The target is an EVE domain-containing protein.

Target sequence: MAKWLVKTEPSECGIDDFARQPEGVIPWDGVRNYQARNFLAQMQEGDLVFIYHSSCKRIGIAGIVRVVKSAYPDPSQFNPESPYYDPKSTAEKPRWQAVDLQFERKLPALIPLDSLKAMPELSELALVRRGSRLSVMPVSDAEWQQILHLVD

Starting nanobody binder, numbered sequentially along the chain: EVQLVESGGGLVQPGGSLRLSCAASGFSSIYDYSIHWVRRAPGKGEELVARIFRYLGLTYYADSVKGRFTISADISKNTAYLQMNSLRVEDTAVYYCARGAGNPGGGGDGPPPDHWGQGTLVTVSS

The predicted pose of the binder on its target:
Amino acid sequence: MAKWLVKTEPSECGIDDFARQPEGVIPWDGVRNYQARNFLAQMQEGDLVFIYHSSCKRIGIAGIVRVVKSAYPDPSQFNPESPYYDPKSTAEKPRWQAVDLQFERKLPALIPLDSLKAMPELSELALVRRGSRLSVMPVSDAEWQQILHLVD
Amino acid sequence: EVQLVESGGGLVQPGGSLRLSCAASGFSSIYDYSIHWVRRAPGKGEELVARIFRYLGLTYYADSVKGRFTISADISKNTAYLQMNSLRVEDTAVYYCARGAGNPGGGGDGPPPDHWGQGTLVTVSS
């Protein structure tokens, strides 16, 4: 079981949207960075994913979701009315992927970005590395446990 | 052509209520899009007030309006609403309706809303 982290603006989709529908499924579509897309393609059903709230008043890790459907072509790439439309994508060779996510857990307290940056055990995590803008990233089992110890 | 037309603004006393409407045309249904209410007060930047995406059941409110404002959508009329209760002087702003793509994985890295209305002025004054 692999572990991941995804960034989102809570105004678009945050942990509370998942928590409000804990049995519901939310497609994680609209990813348009190649490195992030490649990480989505590696996700498997049952993998756990941190939800990181960004571009908001309280920035940090807010909860955990589970992958319930592994990567499939992101339908917005084929829709000319979508701002995520990609005219170079074809049904035979889609350029972009989505996964489906479901609520697992809201953390008892948000883990602020500043707290994560202060942990030397996380120095290799893309989230805290200087200059990283990656919105989908792997989290090692050791990093995952270190992060959870901040709220357990 | 895609159009969003706001209405329902006006002058109201503190503690009063207004309902803003955002009538959409030029696309088949607001069900398939994220509809945003954004406000701009004099000398301030834009603030996302509320957002609704009926297809995925997503709803968002800014902390400044939680418990006082309610966003909704009537799919049959292709219209979104913002019910504003317990209005305060600091709610005075031009309120804009905007259409977003509603792609949860695109947040932070995705494009901004692609169509905006002209705005409706809300003035809260005693």

All structures and effects on binding described here are computed predictions, and none has been tested by experiment.

Problem 1. How would binding to the target shift if the binder took on Gly105 to Phe in CDR3?

Solution. It is predicted to weaken. Neither version settles into a reliable position on the target, so there are no contacts to explain why. The starting sequence remains the working design.

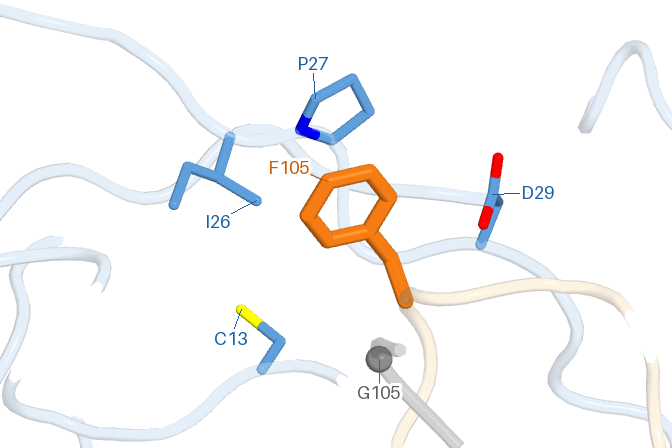
Gly105 to Phe near target Cys13, Ile26, Pro27 and Asp29, with the old binder overlaid on the new pose (old side chain gray, new one orange, target residues blue). Dashes in these pictures mark polar contacts in a single prediction; only those that persist from model to model count as bonds in the text.

Problem 2. What does Gly106 to Leu, also in CDR3, do to the binder's predicted affinity?

Solution. It lowers it, and the replacement is dropped. The binder's placement is again uncertain. The loop may need glycine's small size or flexibility here, but no contact confirms that.

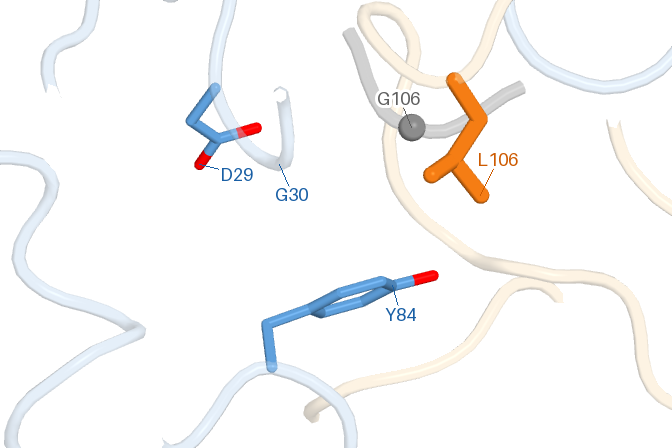
Gly106 to Leu, with target Asp29, Gly30 and Tyr84.

Problem 3. Where does a binder with Pro112 to Gly in CDR3 stand relative to the working design?

Solution. Ahead of it in predicted binding. The binder now has a well-defined pose, although Gly112 itself makes no consistent contact with the target. The benefit is probably indirect: removing proline's ring may free the loop to take a shape that fits. Gly112 is carried forward.

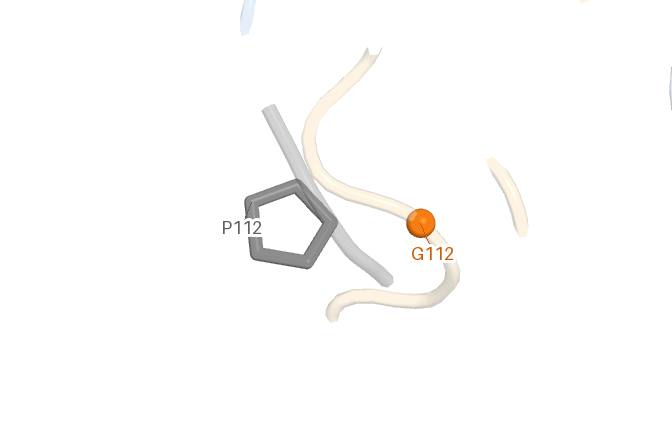
Pro112 to Gly, with no target residue near enough to draw.

Problem 4. Is the interaction likely to be reinforced by Gly106 to Trp in the binder's CDR3?

Solution. No, it is predicted to be undermined. Gly106 lightly brushes target Asp29, Gly30 and Tyr84, and with tryptophan the pose becomes unreliable. Together with the leucine trial, this suggests there is little room for a bulky side chain. Gly106 stays.

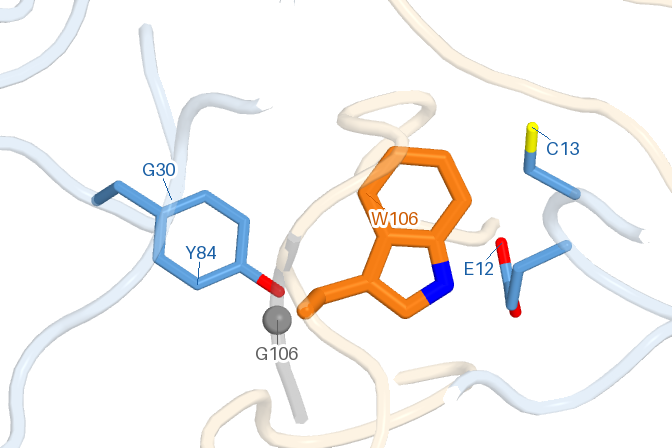
Gly106 to Trp, with target Glu12, Cys13, Gly30 and Tyr84.

Problem 5. How would binding shift if the binder took on Gly108 to Gln in CDR3?

Solution. It is expected to stay about the same. Glycine grazes target Lys7, Thr8, Glu9 and Ser54, while glutamine rests against Lys7. Elsewhere, binder Leu58 gains packing with target Cys13, but binder Arg99 loses its hydrogen bond to the backbone of target Glu81. These changes may cancel, and the replacement is not kept.

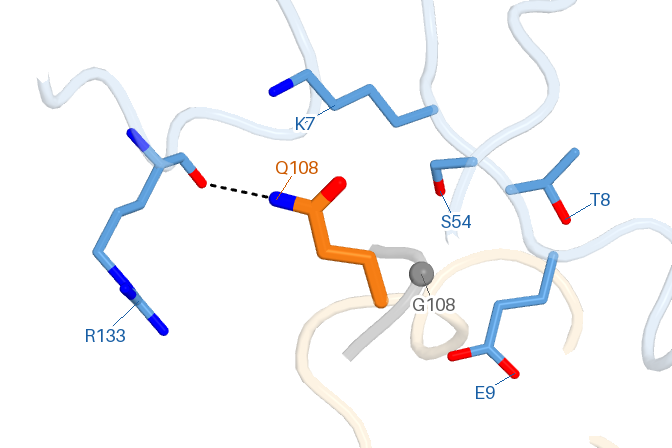
Gly108 to Gln, with target Lys7, Thr8, Glu9, Ser54 and Arg133.

Problem 6. What does Asn103 to Asp in CDR3 do to the binder's predicted affinity?

Solution. It lowers it sharply. Asn103 hydrogen-bonds to target Asp29 and Ser76 and lies against Asp29, Gly30 and Tyr84. With aspartate, no dependable pose remains. Aspartate is similar in shape but lacks the amide's hydrogen-bond donor, and its negative charge probably repels target Asp29. Asn103 stays.

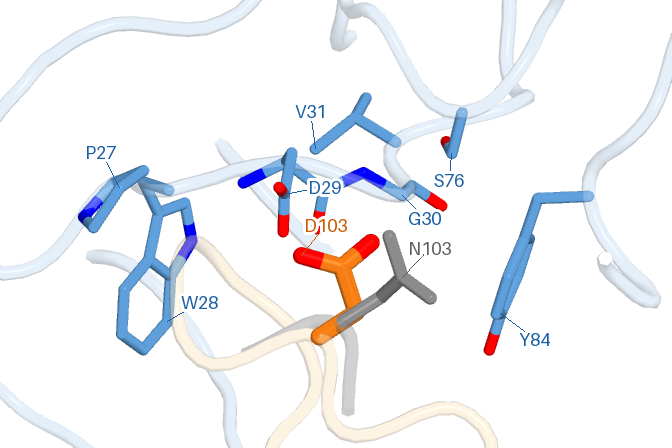
Asn103 to Asp, overlaid on the earlier design's pose, with target residues including Asp29, Gly30, Ser76 and Tyr84.

Problem 7. Where does a binder with Gly57 to Ala, Leu58 to Phe and Thr59 to Ser in CDR2, plus Asp114 to Ser in CDR3, stand against the working design?

Solution. Behind it in predicted binding, so the set is discarded. Beforehand, binder Leu58 packs against target Asp17 and Ile26, and the backbone of binder Thr59 hydrogen-bonds to target Arg20. Binder Gly57 skims target Gln21, and binder Asp114 skims target Glu81 and Pro83. The variant cannot be placed reliably, and no single replacement can be blamed.

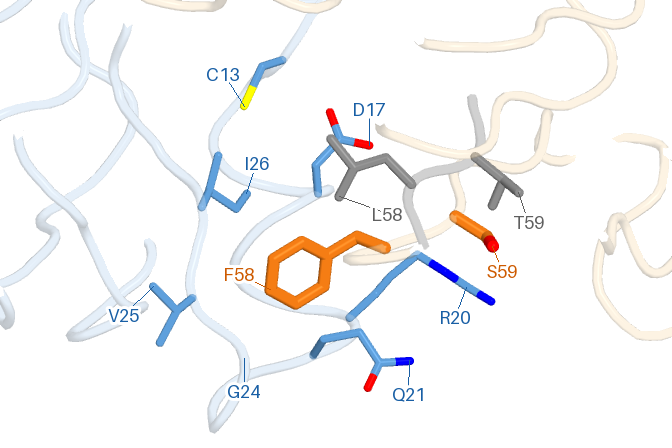
Leu58 to Phe and Thr59 to Ser, with target residues including Asp17, Arg20, Gln21 and Ile26.

Problem 8. Is the interaction likely to be reinforced by Ser28 to Thr in the binder's CDR1?

Solution. No, it is predicted to be left much as it is. Serine hardly reaches target Glu81, whereas threonine hydrogen-bonds to it through backbone and side chain. Binder His36 and Gly102 gain contacts with target Ser11 and Glu12, respectively, but binder Arg99 loses its bond to target Glu81. The added contacts bring no clear advantage, and Ser28 stays.

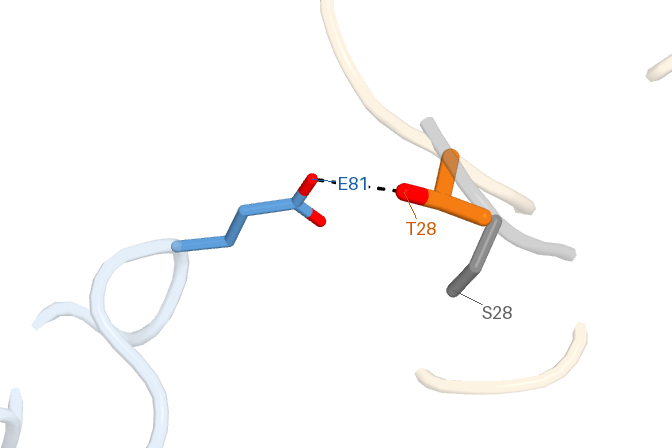
Ser28 to Thr, with target Glu81.

Problem 9. How would binding shift if the binder took on Asp32 to Tyr in CDR1?

Solution. It is predicted to strengthen greatly. Aspartate has no lasting target contact, while tyrosine hydrogen-bonds to target Asn79 and packs against Asn79 and Glu81. Its longer reach may help, as may removing a negative charge near target Glu81.

Binder Tyr33, Ser34 and His36 also gain contacts with target Pro83, Glu12 and Ser11, respectively, although hydrogen bonds to target Glu81 and Gln21 are lost. Tyr32 joins the working design.

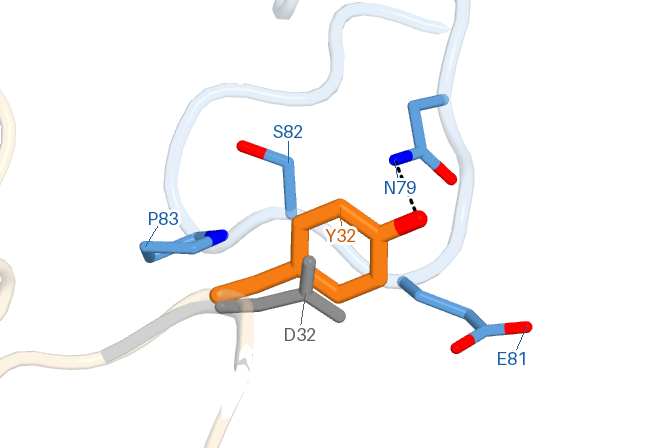
Asp32 to Tyr, with the old binder overlaid on the new pose, beside target Asn79, Glu81, Ser82 and Pro83.

Problem 10. What does Gly110 to Ile in CDR3 do to the binder's predicted affinity?

Solution. It lowers it. The glycine backbone hydrogen-bonds to target Glu9 and Ser55, while isoleucine only grazes Glu9. Other contacts go too, including the backbone bond from binder Gly108 to target Ser54. A branched side chain seems to fit poorly in this arrangement of the loop, so the working design is unchanged.

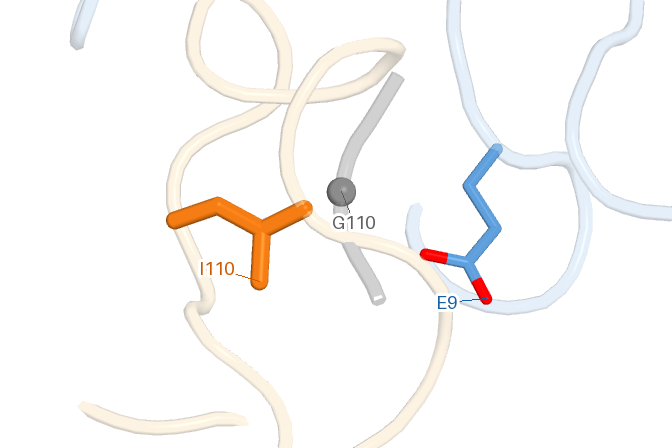
Gly110 to Ile, with target Glu9.

Problem 11. Where does the binder's Gly108 to Gln variant stand now that the working design contains Tyr32?

Solution. Behind the working design in predicted binding. Glycine's backbone hydrogen-bonds to target Ser54. Glutamine bonds to target Ser54 and Ser55 and packs against Lys7, Thr8 and Ser135, while binder Pro104 gains a backbone bond to target Thr8. These richer contacts do not explain the decline. The replacement is set aside.

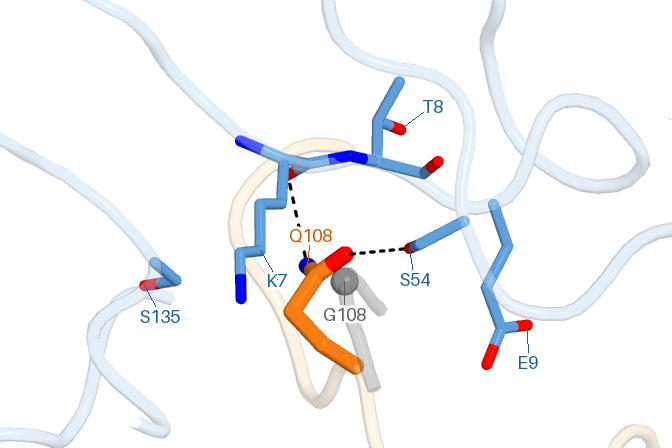
Gly108 to Gln, with target Lys7, Thr8, Glu9, Ser54 and Ser135.

Problem 12. Is the interaction likely to be reinforced by Asn103 to Asp in the present working design?

Solution. No, it is predicted to be severely undermined. Aspartate keeps the packing against target Asp29 and Tyr84, but the hydrogen bond to Asp29 gives way to like charges at close range. Binder Thr59 also loses its backbone bond to target Arg20. This supports the repulsion inferred earlier, and Asn103 is retained.

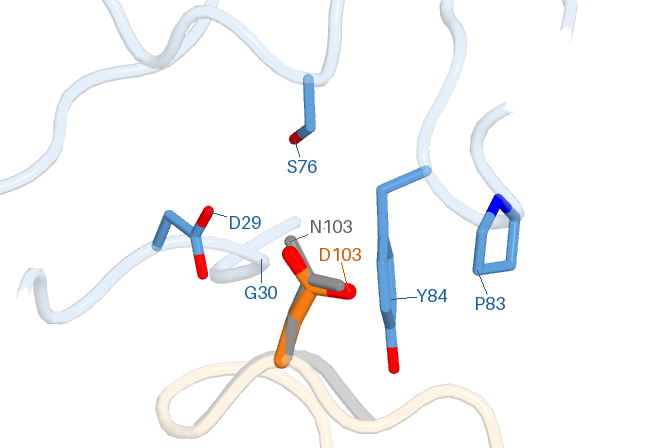
Asn103 to Asp, with target Asp29, Gly30, Ser76, Pro83 and Tyr84.

Problem 13. How would binding shift if the binder took on Ser34 to Asn in CDR1, Phe53 to Arg in CDR2, and Asn103 to Ala and Gly105 to Pro in CDR3?

Solution. It is predicted to weaken greatly, and none is kept. Binder Asn34 preserves serine's hydrogen bonding to target Glu12 and adds packing, and binder Arg53 brushes that residue where phenylalanine has no stable contact. However, binder Ala103 and Pro105 make only glancing contacts, losing the hydrogen bonds from both positions to target Asp29. That loss is a plausible cause, though this trial does not isolate it.

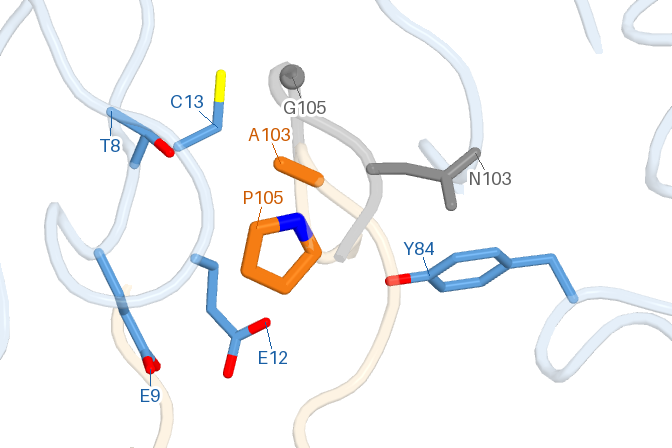
Gly105 to Pro and Asn103 to Ala, with the old binder overlaid on the new pose, near target Thr8, Glu9, Glu12, Cys13 and Tyr84.

Problem 14. What do Tyr32 to His in CDR1, Leu56 to Val in CDR2, and Gly100 to Glu and Gly106 to Asp in CDR3 do to the binder's predicted affinity?

Solution. They lower it sharply and leave the pose unresolved. In the working design, Tyr32 engages target Asn79 and Glu81, and binder Leu56 rests on target Pro27. Binder Gly100 and Gly106 lie beside target Glu12 and Asp29, respectively, so the new acidic side chains could be repelled. The individual effects cannot be separated, and all are discarded.

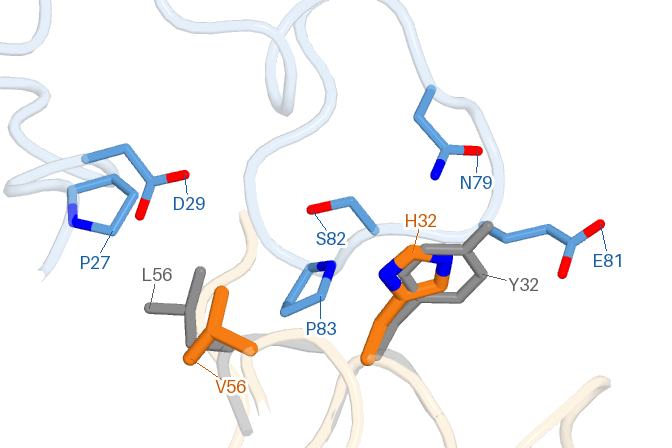
Tyr32 to His and Leu56 to Val, overlaid on the earlier design's pose, with target residues including Pro27, Asn79 and Glu81.

Problem 15. Where does a binder with Gly110 to Glu in CDR3 stand relative to the working design?

Solution. Behind it in predicted binding. Glycine's backbone hydrogen bonds to target Glu9 and Ser55 dwindle to faint contacts. Since uncharged isoleucine loses the same bonds, a disturbed backbone may matter more than the charge. Glutamate is not adopted.

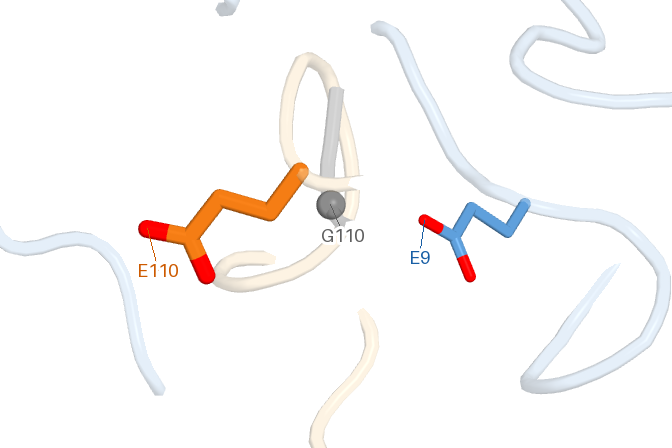
Gly110 to Glu, with target Glu9.

Problem 16. Is the interaction likely to be reinforced by the binder's Gly105 to Pro on its own?

Solution. No, it is predicted to be undermined. Proline packs against target Cys13 and Trp28 and makes a backbone bond to Thr8, but gives up glycine's backbone-to-backbone hydrogen bond with target Asp29. Among other shifts, binder His36 and Arg51 lose bonds to target Glu12. Proline has no backbone NH to donate, and phenylalanine also fares poorly here, so the position probably needs glycine's small, adaptable form. Gly105 stays.

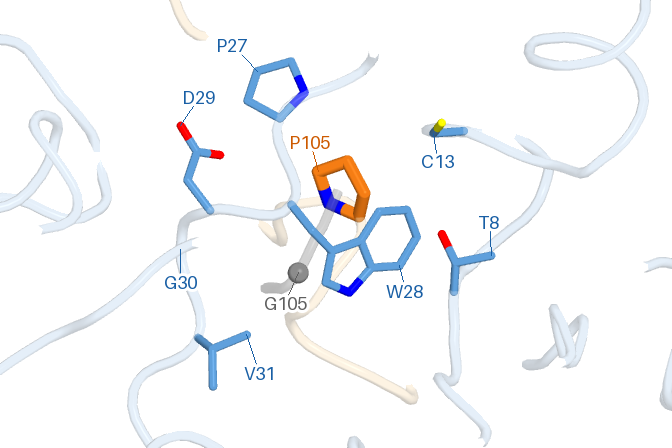
Gly105 to Pro, with target residues including Thr8, Cys13, Trp28 and Asp29.

Problem 17. How would binding shift if the binder took on Phe53 to Ile in CDR2 with Gly107 to Ser, Gly108 to Gln and Gly110 to Ile in CDR3?

Solution. It is predicted to strengthen, and the whole set is carried forward. Binder Ile53 just reaches target Glu12. Where Gly107 makes only light contact, binder Ser107 hydrogen-bonds to the backbone of target Glu9 and packs against Glu9 and Glu12. Binder Gln108 bonds to target Ser54 through its side chain and lies against Lys7 and Ser135. Binder Ile110 leaves target Glu9 and Ser55 to pack against Pro83 and Tyr84, with a backbone bond to Tyr84.

Elsewhere, binder Ser28 and Tyr33 gain hydrogen bonds to target Glu81, while binder Tyr32 loses its packing. Gln108 and Ile110 are each unfavorable alone in the same binder, so the combination may rearrange the loop to accommodate them. No single replacement earns the credit.

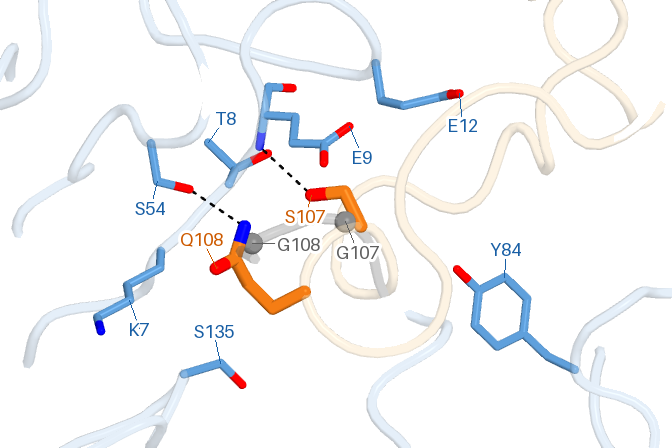
Gly108 to Gln and Gly107 to Ser, with target residues including Lys7, Glu9, Glu12, Ser54 and Ser135.

Problem 18. What do Ser34 to Asn in CDR1 and Asn103 to Ala, Gly105 to Pro and Ile110 to Pro in CDR3 do to the binder's predicted affinity?

Solution. They lower it greatly, and no trustworthy pose remains. The replaced residues supply hydrogen bonds to target Glu12, Asp29 and Tyr84, along with packing against Pro83 and Tyr84. Losing the amide at binder position 103 while stiffening the loop with prolines may be responsible, but the effects are not separated. The set is dropped.

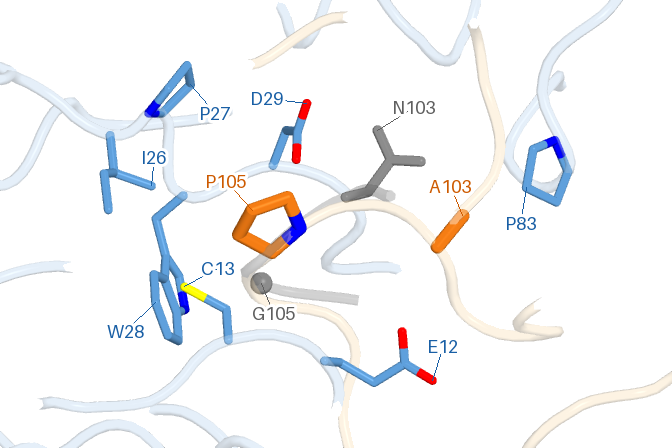
Gly105 to Pro and Asn103 to Ala, with target residues including Glu12, Cys13, Trp28 and Asp29.

The best design overall comes from trial 17 and is predicted to bind far better than the start. It carries Asp32 to Tyr, Phe53 to Ile, Gly107 to Ser, Gly108 to Gln, Gly110 to Ile and Pro112 to Gly.

Final sequence: EVQLVESGGGLVQPGGSLRLSCAASGFSSIYYYSIHWVRRAPGKGEELVARIIRYLGLTYYADSVKGRFTISADISKNTAYLQMNSLRVEDTAVYYCARGAGNPGGSQDIPGPDHWGQGTLVTVSS

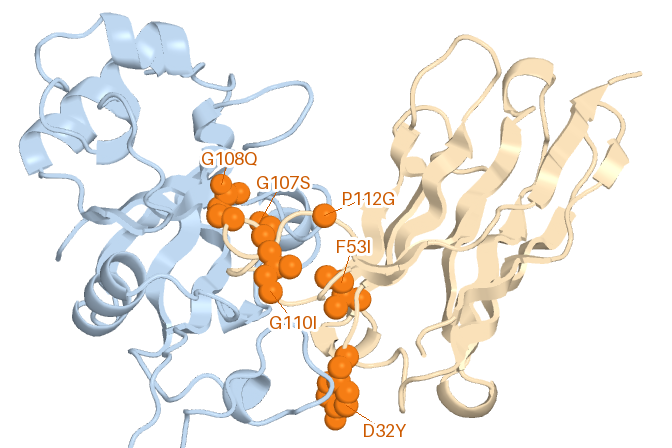
The whole final complex, with the target pale blue, the binder pale orange and the side chains that differ from the start as orange spheres.

Against this target, the predictions favor a binder whose CDR3 lies closely along target Asp29 and Tyr84. That means a neutral hydrogen-bonding amide at binder position 103, and glycines at 105 and 106 whose backbones pair with target Asp29. In the same stretch, binder Pro104 packs against target Cys13, Ile26 and Trp28. Glycine is preferred to proline at binder position 112. The binder's polar Ser107 and Gln108 and hydrophobic Ile110 are favored as a set with Ile53.

Around this loop, binder Ser34, His36 and Arg51 hydrogen-bond to target Glu12, with Arg51 also forming a salt bridge to target Asp17. Binder Leu56 and Leu58 offer nonpolar surfaces to target Pro27 and Ile26, and binder Ser28 and Tyr33 hydrogen-bond to target Glu81. Tyrosine is strongly favored over aspartate at binder position 32, although its direct contacts do not persist in the final model.

The predictions argue against negative charge beside target Asp29, bulk at binder positions 105 and 106, proline at 105, and the isolated replacements tried at 108 and 110. Extra contacts alone are a poor guide, since they can accompany unchanged or weaker predicted binding.